# Reading a nanobody interface on an archaeal HhH-GPD protein

The target is an archaeal HhH-GPD domain-containing protein, possibly a single domain of it: MVEKYNGDLNKILNLPYDEAKGKLTTIKGIGPKTADVLLMAIKGEQVLPIDVHIFRIMRRLGIANEKDNYETLRAKLESEIPPAQRTKTHLILIEFGRQICREQNPKCEECPIKGYCKVRRDDMQTLSTFTSSHRL

The starting binder is a nanobody (VHH): EVQLVESGGGLVQPGGSLRLSCTASGMIDNIILMGWYRQAPGNQRELAATILNNGLTSYADSVKGRFTISRDKNTVYLQMNSLKPEDTAVYYCHLFAFDDGGGLRSYWGQGTQVTVSS

Predicted structure:
């Protein structure tokens, strides 16, 4: 089961972030997102894992485009968010995605940043509507 | 909804043993890790032990060799041997998983008290 590492993750987790992530992703069932979650949760790495909620939010806001993948979006967000705030921001964004910017039936009327949102709804003309609100 | 139910805490003498258990109620298909954090009065919560879905483990240096984490389906156990007064803390069960939609979820138990005292 865990033959490669004698069942002990500390040999990997004590490595510098890039090296630890590289080795984690060689383990069956551990992709880049899972590796970042492990590093954040176990070692307290100041990484900002991107889950489905965060990806959806960033696409709706226009921050993520069609060429972005997990790694490019994570790097974009980390370039704007100081290391000490990344874990908190990760948790806040996930909860925002669950409570307000939901996959189905988003609560756009309650959204504190709706004036910055470029989402296209079924019959909406999005830019003229958002510019009329002129603030978050 | 997922709930974590902890049991097994209590009062024990130095050198004694306790076994904690934590069961996740509800459907959890994509568990990333389960584990135990602990928090002594006046201190920050710290990770004591964790186990991945594939069986790999990680222990804090302060408990390595004395604590053993194990998992049977949706129940995680912490066997605590050679207990010391420094192990006195509230022990919290923790679970990290992907839900059915691919979203990350973190779950915490309410905590169980372990007291090591003569």
């Amino acid at each position: 089961m865990v033959e490669k590492y004698n069942g002990d993750l500390n040999k990997i987790l004590n490595l510098p972030y890039d090296e630890a992530k590289g080795k984690l992703t060689t383990i069956k069932g551990i992709g880049p997102k899972t590796a970042d979650v492990l590093l954040m949760a176990i070692k307290g790495e100041q990484v900002l894992p991107i889950d489905v909620h965060i990806f959806r939010i960033m696409r709706r806001l226009g921050i993520a485009n069609e060429k972005d993948n997990y790694e490019t979006l994570r790097a974009k967000l980390e370039s704007e968010i100081p290391p000490a705030q990344r874990t908190k921001t990760h948790l806040i964004l996930i909860e925002f995605g669950r409570q307000i910017c939901r996959e189905q039936n988003p609560k756009c009327e309650e959204c504190p940043i709706k004036g910055y949102c470029k989402v296209r709804r079924d019959d909406m003309q999005t830019l003229s509507t958002f510019t009329s609100s002129h603030r978050l | 909804e997922v709930q974590l139910v902890e049991s097994g805490g209590g009062l024990v003498q130095p050198g004694g043993s306790l076994r904690l258990s934590c069961t996740a109620s509800g459907m959890i298909d994509n568990i990333i890790l389960m584990g135990w954090y602990r928090q002594a009065p006046g201190n920050q919560r710290e990770l004591a032990a964790t186990i991945l879905n594939n069986g790999l483990t990680s222990y804090a240096d302060s408990v390595k060799g004395r604590f053993t984490i194990s998992r049977d389906k949706n129940t995680v156990y912490l066997q605590m041997n050679s207990l010391k007064p420094e192990d006195t803390a509230v022990y919290y069960c923790h679970l990290f998983a992907f839900d059915d939609g691919g979203g990350l979820r973190s779950y915490w138990g309410q905590g169980t008290q372990v007291t090591v005292s003569s």

Numbering runs sequentially along each chain, without an antibody numbering scheme. The structures, and every gain, loss or tie described here, are computed estimates rather than measurements.

The site is largely helical. The target's V37, L38, M40, A41 and I42 form a nonpolar patch that meets all three binder CDRs and some framework. On one side, CDR2 runs along target G7 to N10. On the other, CDR3 reaches the target's charged K33, D51 and R98.

Each variant is compared with the baseline, the best design so far. Target residues are identified as such; all others belong to the binder.

## 1. N54L/S58E

What happens when CDR2 takes N54L/S58E? The variant scores far below the starting design, and no reliable pose emerges. N54 only grazes the target, whereas S58 hydrogen-bonds to target N10. A longer, charged glutamate may not preserve that bond, but without a pose the cause stays open.

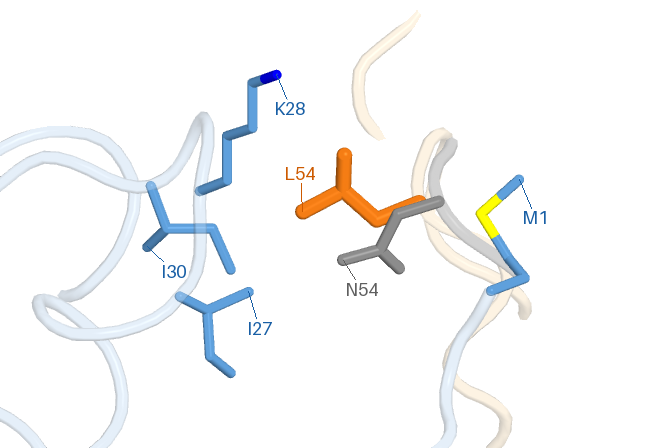
N54L, laid onto the earlier pose near target M1, I27, K28 and I30, with the old side chain gray, the new one orange and target residues blue. The close-ups each come from a single predicted structure, whose polar contacts are dashed; the text goes by what most predictions agree on, which may be fewer bonds.

## 2. F96K/G102K

How does CDR3 respond to two lysines, F96K/G102K? Predicted affinity is much lower, and the binder cannot be placed with confidence. F96 normally covers target V37, M40 and A41, a poor setting for a charge. G102 lies near target K33, which could repel another lysine. Either change might be responsible.

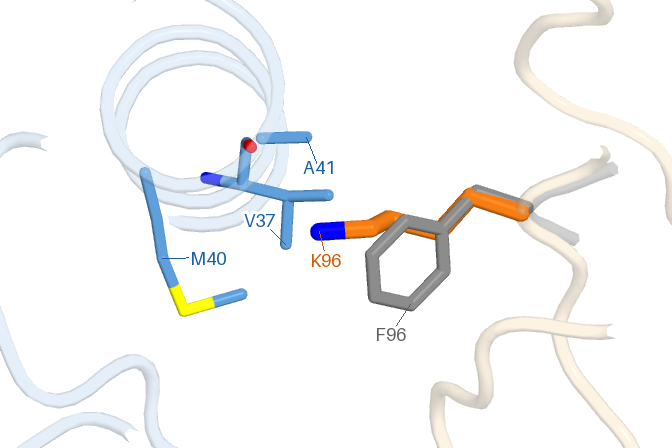
F96K, laid onto the earlier pose beside target V37, M40 and A41.

## 3. L33M/Y59L

What about L33M/Y59L, in CDR1 and CDR2? This variant is superior by the score and becomes the baseline. L33 reaches only target I42, while M33 also meets target L38 and A41. Position 59 keeps its hydrogen bond to target N10, which uses the binder's backbone. Methionine's flexible reach across the nonpolar patch is a plausible explanation, although neither change is tested alone.

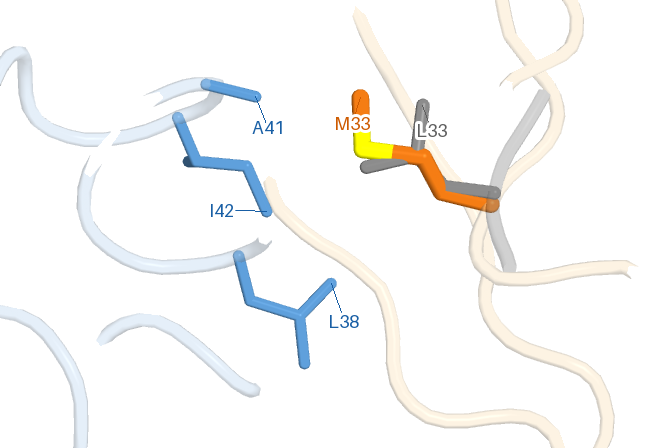
L33M with target L38, A41 and I42.

## 4. G55K/L104N

Where does G55K/L104N leave us? It scores far below the baseline, with no dependable pose. G55 in CDR2 has only a glancing contact with target G7. L104 in CDR3 rests against target V37, D51 and I94, while its backbone bonds to target D51 and R98. Asparagine may sacrifice the nonpolar packing that steadies this loop, and lysine may disturb CDR2.

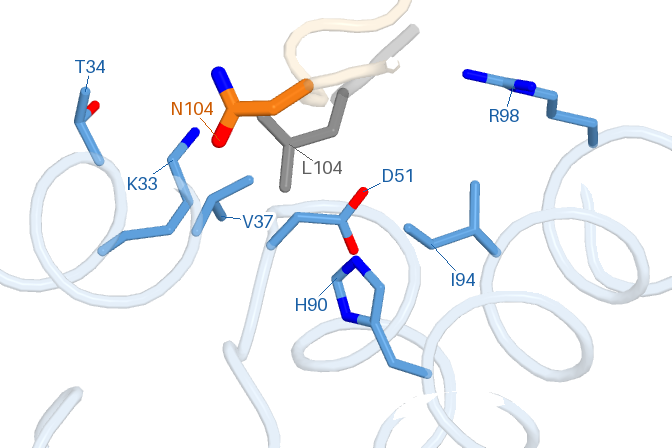
L104N among target K33, T34, V37, D51, H90, I94 and R98.

## 5. F96Y/F98D

What does F96Y/F98D do in CDR3? Predicted affinity is higher, and both changes join M33 and L59 in the baseline. Y96 keeps a ring against target V37 and M40, giving up target A41 but adding a hydrogen bond to target H90. Where F98 merely leans on target K33, D98 forms a salt bridge with it.

Elsewhere, I32 gains target T34, and the G102 backbone bonds to target K33 and V52. Both new side chains find polar partners, so the credit cannot be divided.

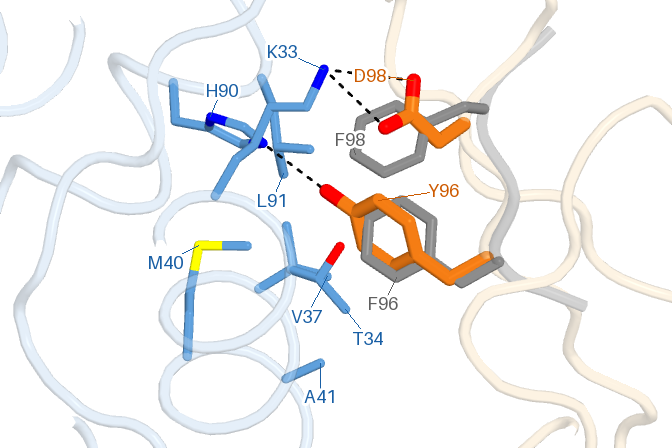
F96Y/F98D with target K33, T34, V37, M40, A41, H90 and L91.

## 6. D98R/R105Q

And if we rearrange CDR3's charges with D98R/R105Q? The result is greatly inferior by the score. The binder's new arginine loses the salt bridge to target K33 and bonds to the backbone of target G29. Q105 replaces a like-charge encounter with target R98 by a hydrogen bond, which looks helpful locally. However, I32 loses target T34, V37 and L38, suggesting that the disturbance spreads to the nonpolar patch.

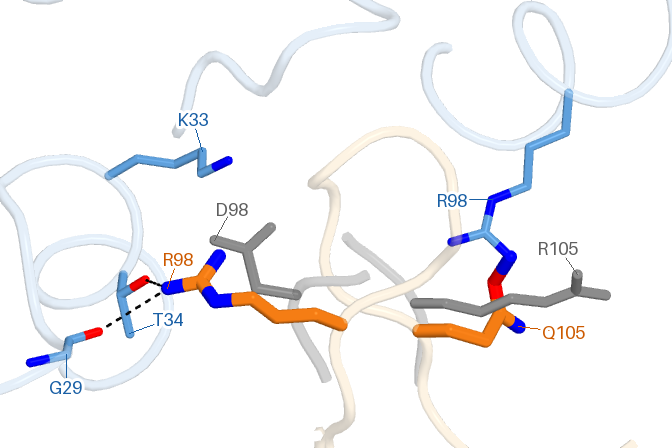
D98R/R105Q with target G29, K33, T34 and R98.

## 7. L52Q/L56I

How do the CDR2 changes L52Q/L56I fare? They score far below the baseline. L52 spans target L9 and L38, but polar Q52 retains only the latter. I56 keeps target L9 and trades target V2 and G7 for Y5. Both I32 and M33 also lose target L38, so the leucines may help seat CDR1.

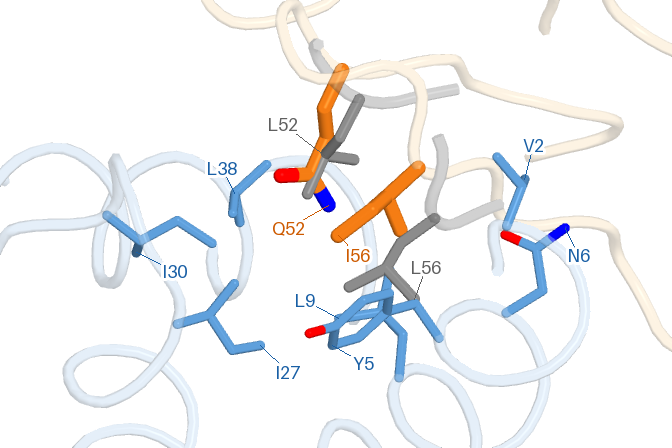
L52Q/L56I with target V2, Y5, N6, L9, I27, I30 and L38.

## 8. I32L/L52D

What follows from I32L/L52D? Predicted affinity is far lower. I32 in CDR1 fits against target T34, V37 and L38, whereas L32 only brushes target T34. D52 likewise gives up leucine's packing with target L9 and L38. A charge probably suits this oily surface poorly, and the different branching at 32 may matter too.

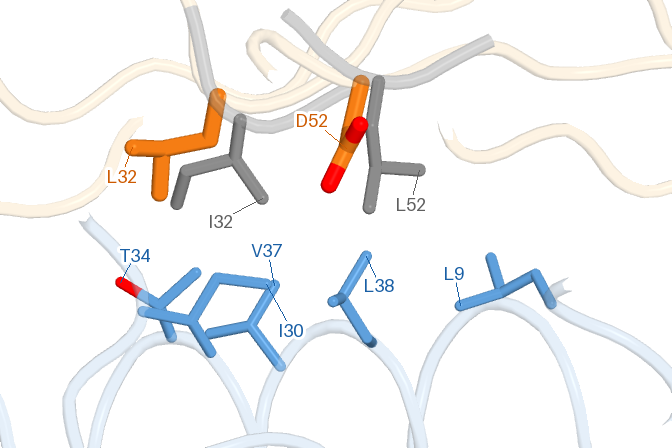
I32L/L52D with target L9, I30, T34, V37 and L38.

## 9. G55R/D98E

How does G55R/D98E compare? By the score, it is much inferior. R55 reaches target V2, but E98 loses the salt bridge to target K33 despite keeping its negative charge. Framework Y37 also loses its bond to the backbone of target A41. Side-chain length may matter at 98, though the arginine could also be displacing the binder.

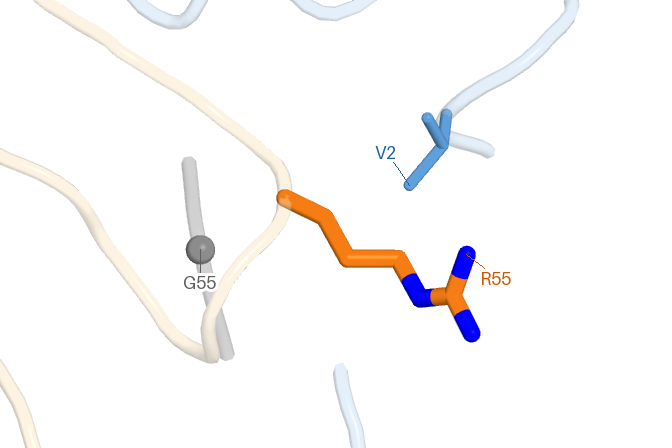
G55R beside target V2.

## 10. L52G/L56I

What becomes of CDR2 with L52G/L56I? The variant scores far below the baseline, and its pose shifts. G52 makes no lasting contact, I56 moves to target L9, N10 and I42, and both I32 and M33 again lose target L38. Every replacement of L52 has accompanied a large drop, consistent with a need for nonpolar bulk there, although each comes with a second change.

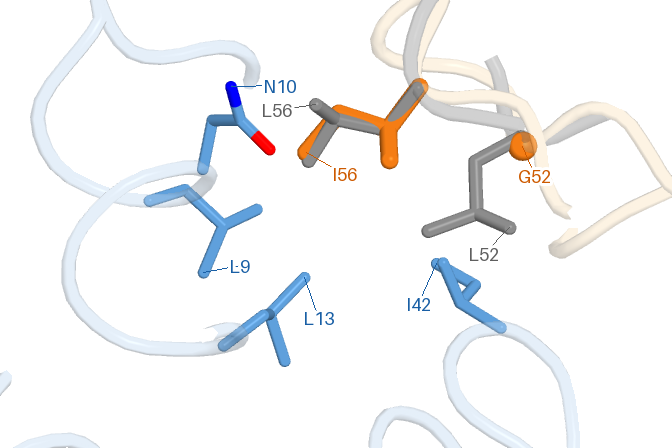
L52G/L56I, with the old binder laid onto the new pose, near target L9, N10, L13 and I42.

## 11. G55W/S58D

What should we expect of G55W/S58D? Predicted affinity is much lower, and the binder settles in a different position. W55, for all its size, still only skims target G7. D58 touches target L9 and N10 but lacks serine's hydrogen bond to N10 and its contact with target I42. CDR3 gains a salt bridge from D100 to target R98, while I32 loses target V37 and L38. Both acids tried at 58 accompany large losses, which hints that a small neutral group fits better.

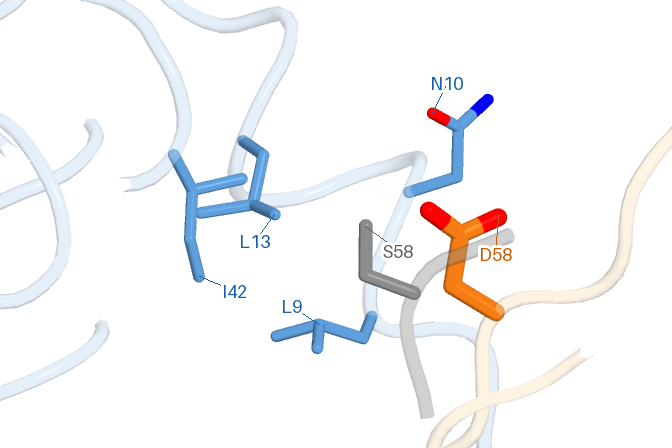
S58D with target L9, N10, L13 and I42.

## 12. D99E/R105W

What is the effect of D99E/R105W in CDR3? The variant scores about level with the baseline, which stays as it is. E99 loses aspartate's salt bridge to target R98. W105 lies against that same arginine without the like-charge repulsion of R105. A loss and a gain may cancel, or neither position may matter much.

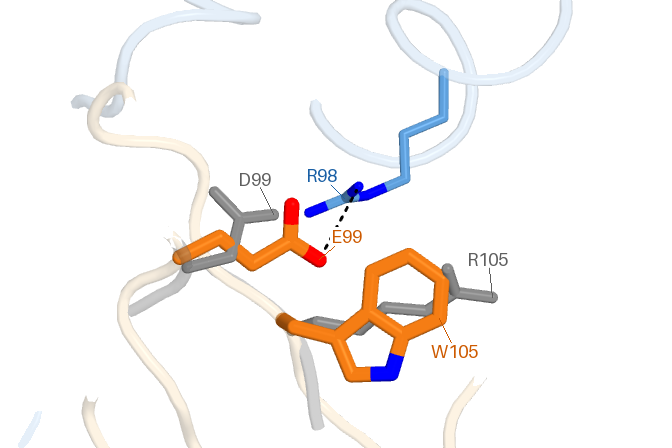
D99E/R105W beside target R98.

## 13. L104Y/R105Y

How do neighboring tyrosines, L104Y/R105Y, perform? They are inferior by the score. Y104 adds packing with target H90 and I94 and a hydrogen bond to H90, but loses leucine's contact with target K33 and the backbone bond to target D51. Y105 hardly reaches target R98. Meanwhile I32, M33 and Y96 each lose a contact on the nonpolar patch, so the larger ring at 104 may gain its partners at their expense.

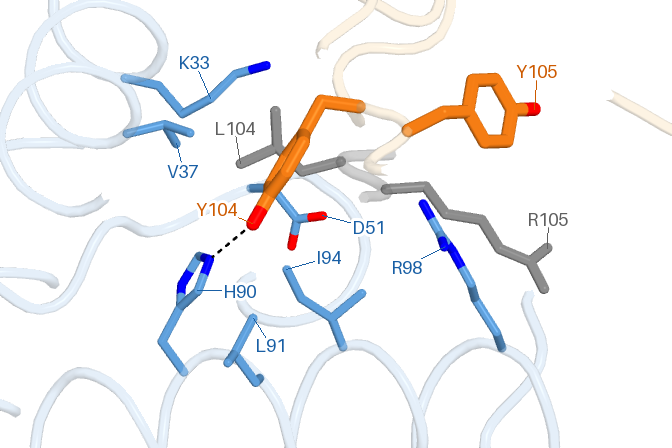
L104Y/R105Y with target K33, V37, D51, H90, L91, I94 and R98.

## 14. T50S/G55F

What comes of T50S/G55F in CDR2? It scores far below the baseline, in a shifted pose. S50, lacking threonine's methyl group, loses target I42. F55 reaches target V2, but CDR1 loses contacts with target V37, L38 and A41. All the replacements of G55 accompany large drops. The loop may need glycine's backbone freedom, though no variant isolates this.

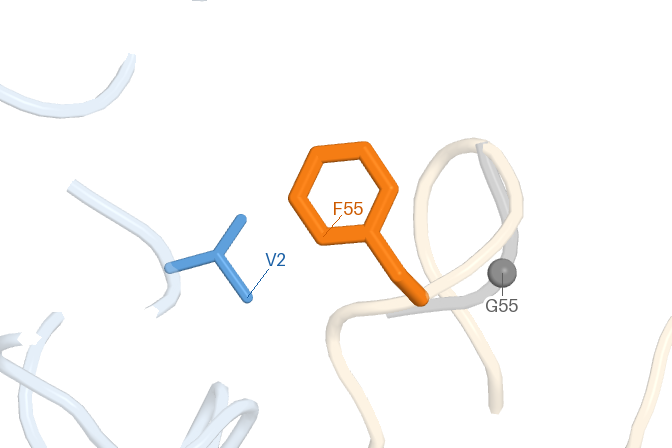
G55F beside target V2.

## 15. Y96S/G102Y

Suppose CDR3 takes Y96S/G102Y: what then? Predicted affinity is far lower. S96 has no stable contact, giving up the ring's packing with target V37 and M40 and its bond to target H90. Y102 loses glycine's backbone bonds to target K33 and V52. New CDR2 contacts around target I27 to I30 evidently do not compensate.

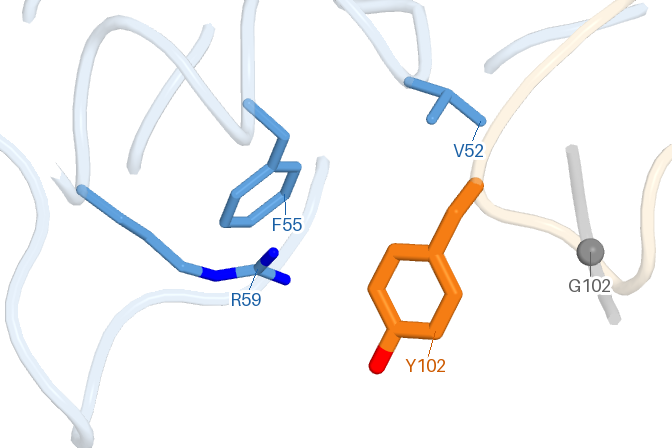
G102Y, with the old binder laid onto the new pose, near target V52, F55 and R59.

## 16. G102Y/G103Y

What about G102Y/G103Y, with Y96 in place? This variant is also far inferior by the score. Y102 keeps the backbone bond to target K33 and touches target V52, but no longer bonds to it. Y103 adds packing with target V52 and R98 and a hydrogen bond to R98, where glycine makes little contact. Yet I32 leaves target T34, V37 and L38 for G29 and I30. Bulk in CDR3 seems to pull CDR1 off its patch.

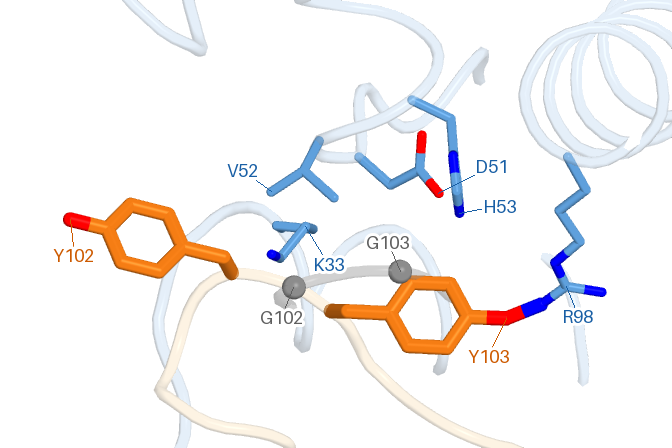
G102Y/G103Y with target K33, D51, V52, H53 and R98.

## 17. M33I/G103E

How does M33I/G103E turn out? It scores far below the baseline. E103 gains a hydrogen bond to target H53 and a salt bridge to target R98. However, I33 keeps only target L38, losing target A41 and I42, and I32 loses target T34 and L38. The new polar bonds apparently cannot offset the weaker packing, and losing glycine may carry its own cost.

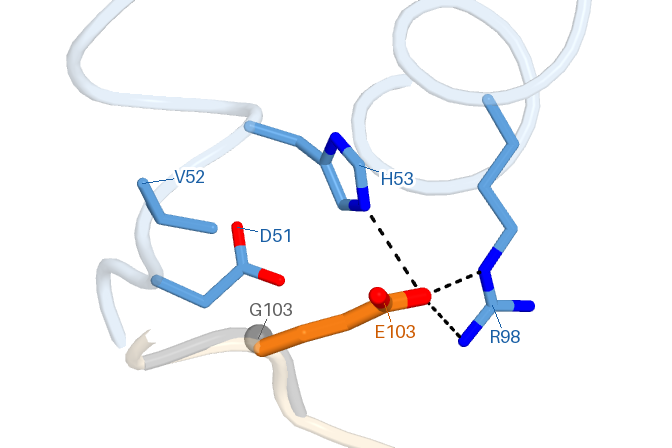
G103E with target D51, V52, H53 and R98.

## What does this target want from a binder?

The best design is variant 5, carrying L33M/Y59L/F96Y/F98D: EVQLVESGGGLVQPGGSLRLSCTASGMIDNIIMMGWYRQAPGNQRELAATILNNGLTSLADSVKGRFTISRDKNTVYLQMNSLKPEDTAVYYCHLYADDDGGGLRSYWGQGTQVTVSS

It scores far above the start, and its predicted interface is moderately confident.

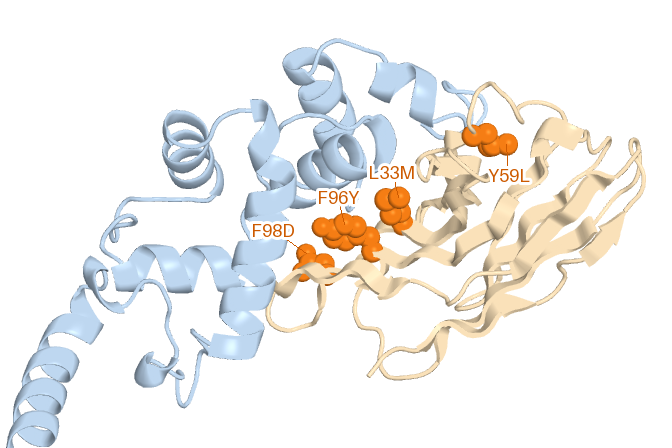
The final complex, with the target pale blue, the binder pale orange and the side chains that differ from the start as orange spheres.

Because the changes come in pairs, advice about single positions remains an inference. The predictions chiefly favor close nonpolar coverage of target L9, V37, L38, A41 and I42. That means branched I32, long and flexible M33, T50 with its methyl group, and leucines at 52 and 56. In CDR3, they favor tyrosine at 96, with its ring on target V37 and M40 and its hydroxyl toward target H90, and leucine at 104.

Around this patch, they favor a short acid at 98 for target K33, a small neutral serine at 58 for target N10, and glycines at 55, 102 and 103. The best design also retains backbone bonds from CDR2 to target G7, L9 and N10, and from CDR3 to target K33, D51, V52 and R98. Positions 99 and 105 look more tolerant.

The predictions disfavor charged or undersized side chains on the nonpolar patch, a positive charge facing target K33, and bulk in place of those glycines. New contacts at the edge repeatedly fail to raise the score when CDR1 loses its hold on the center.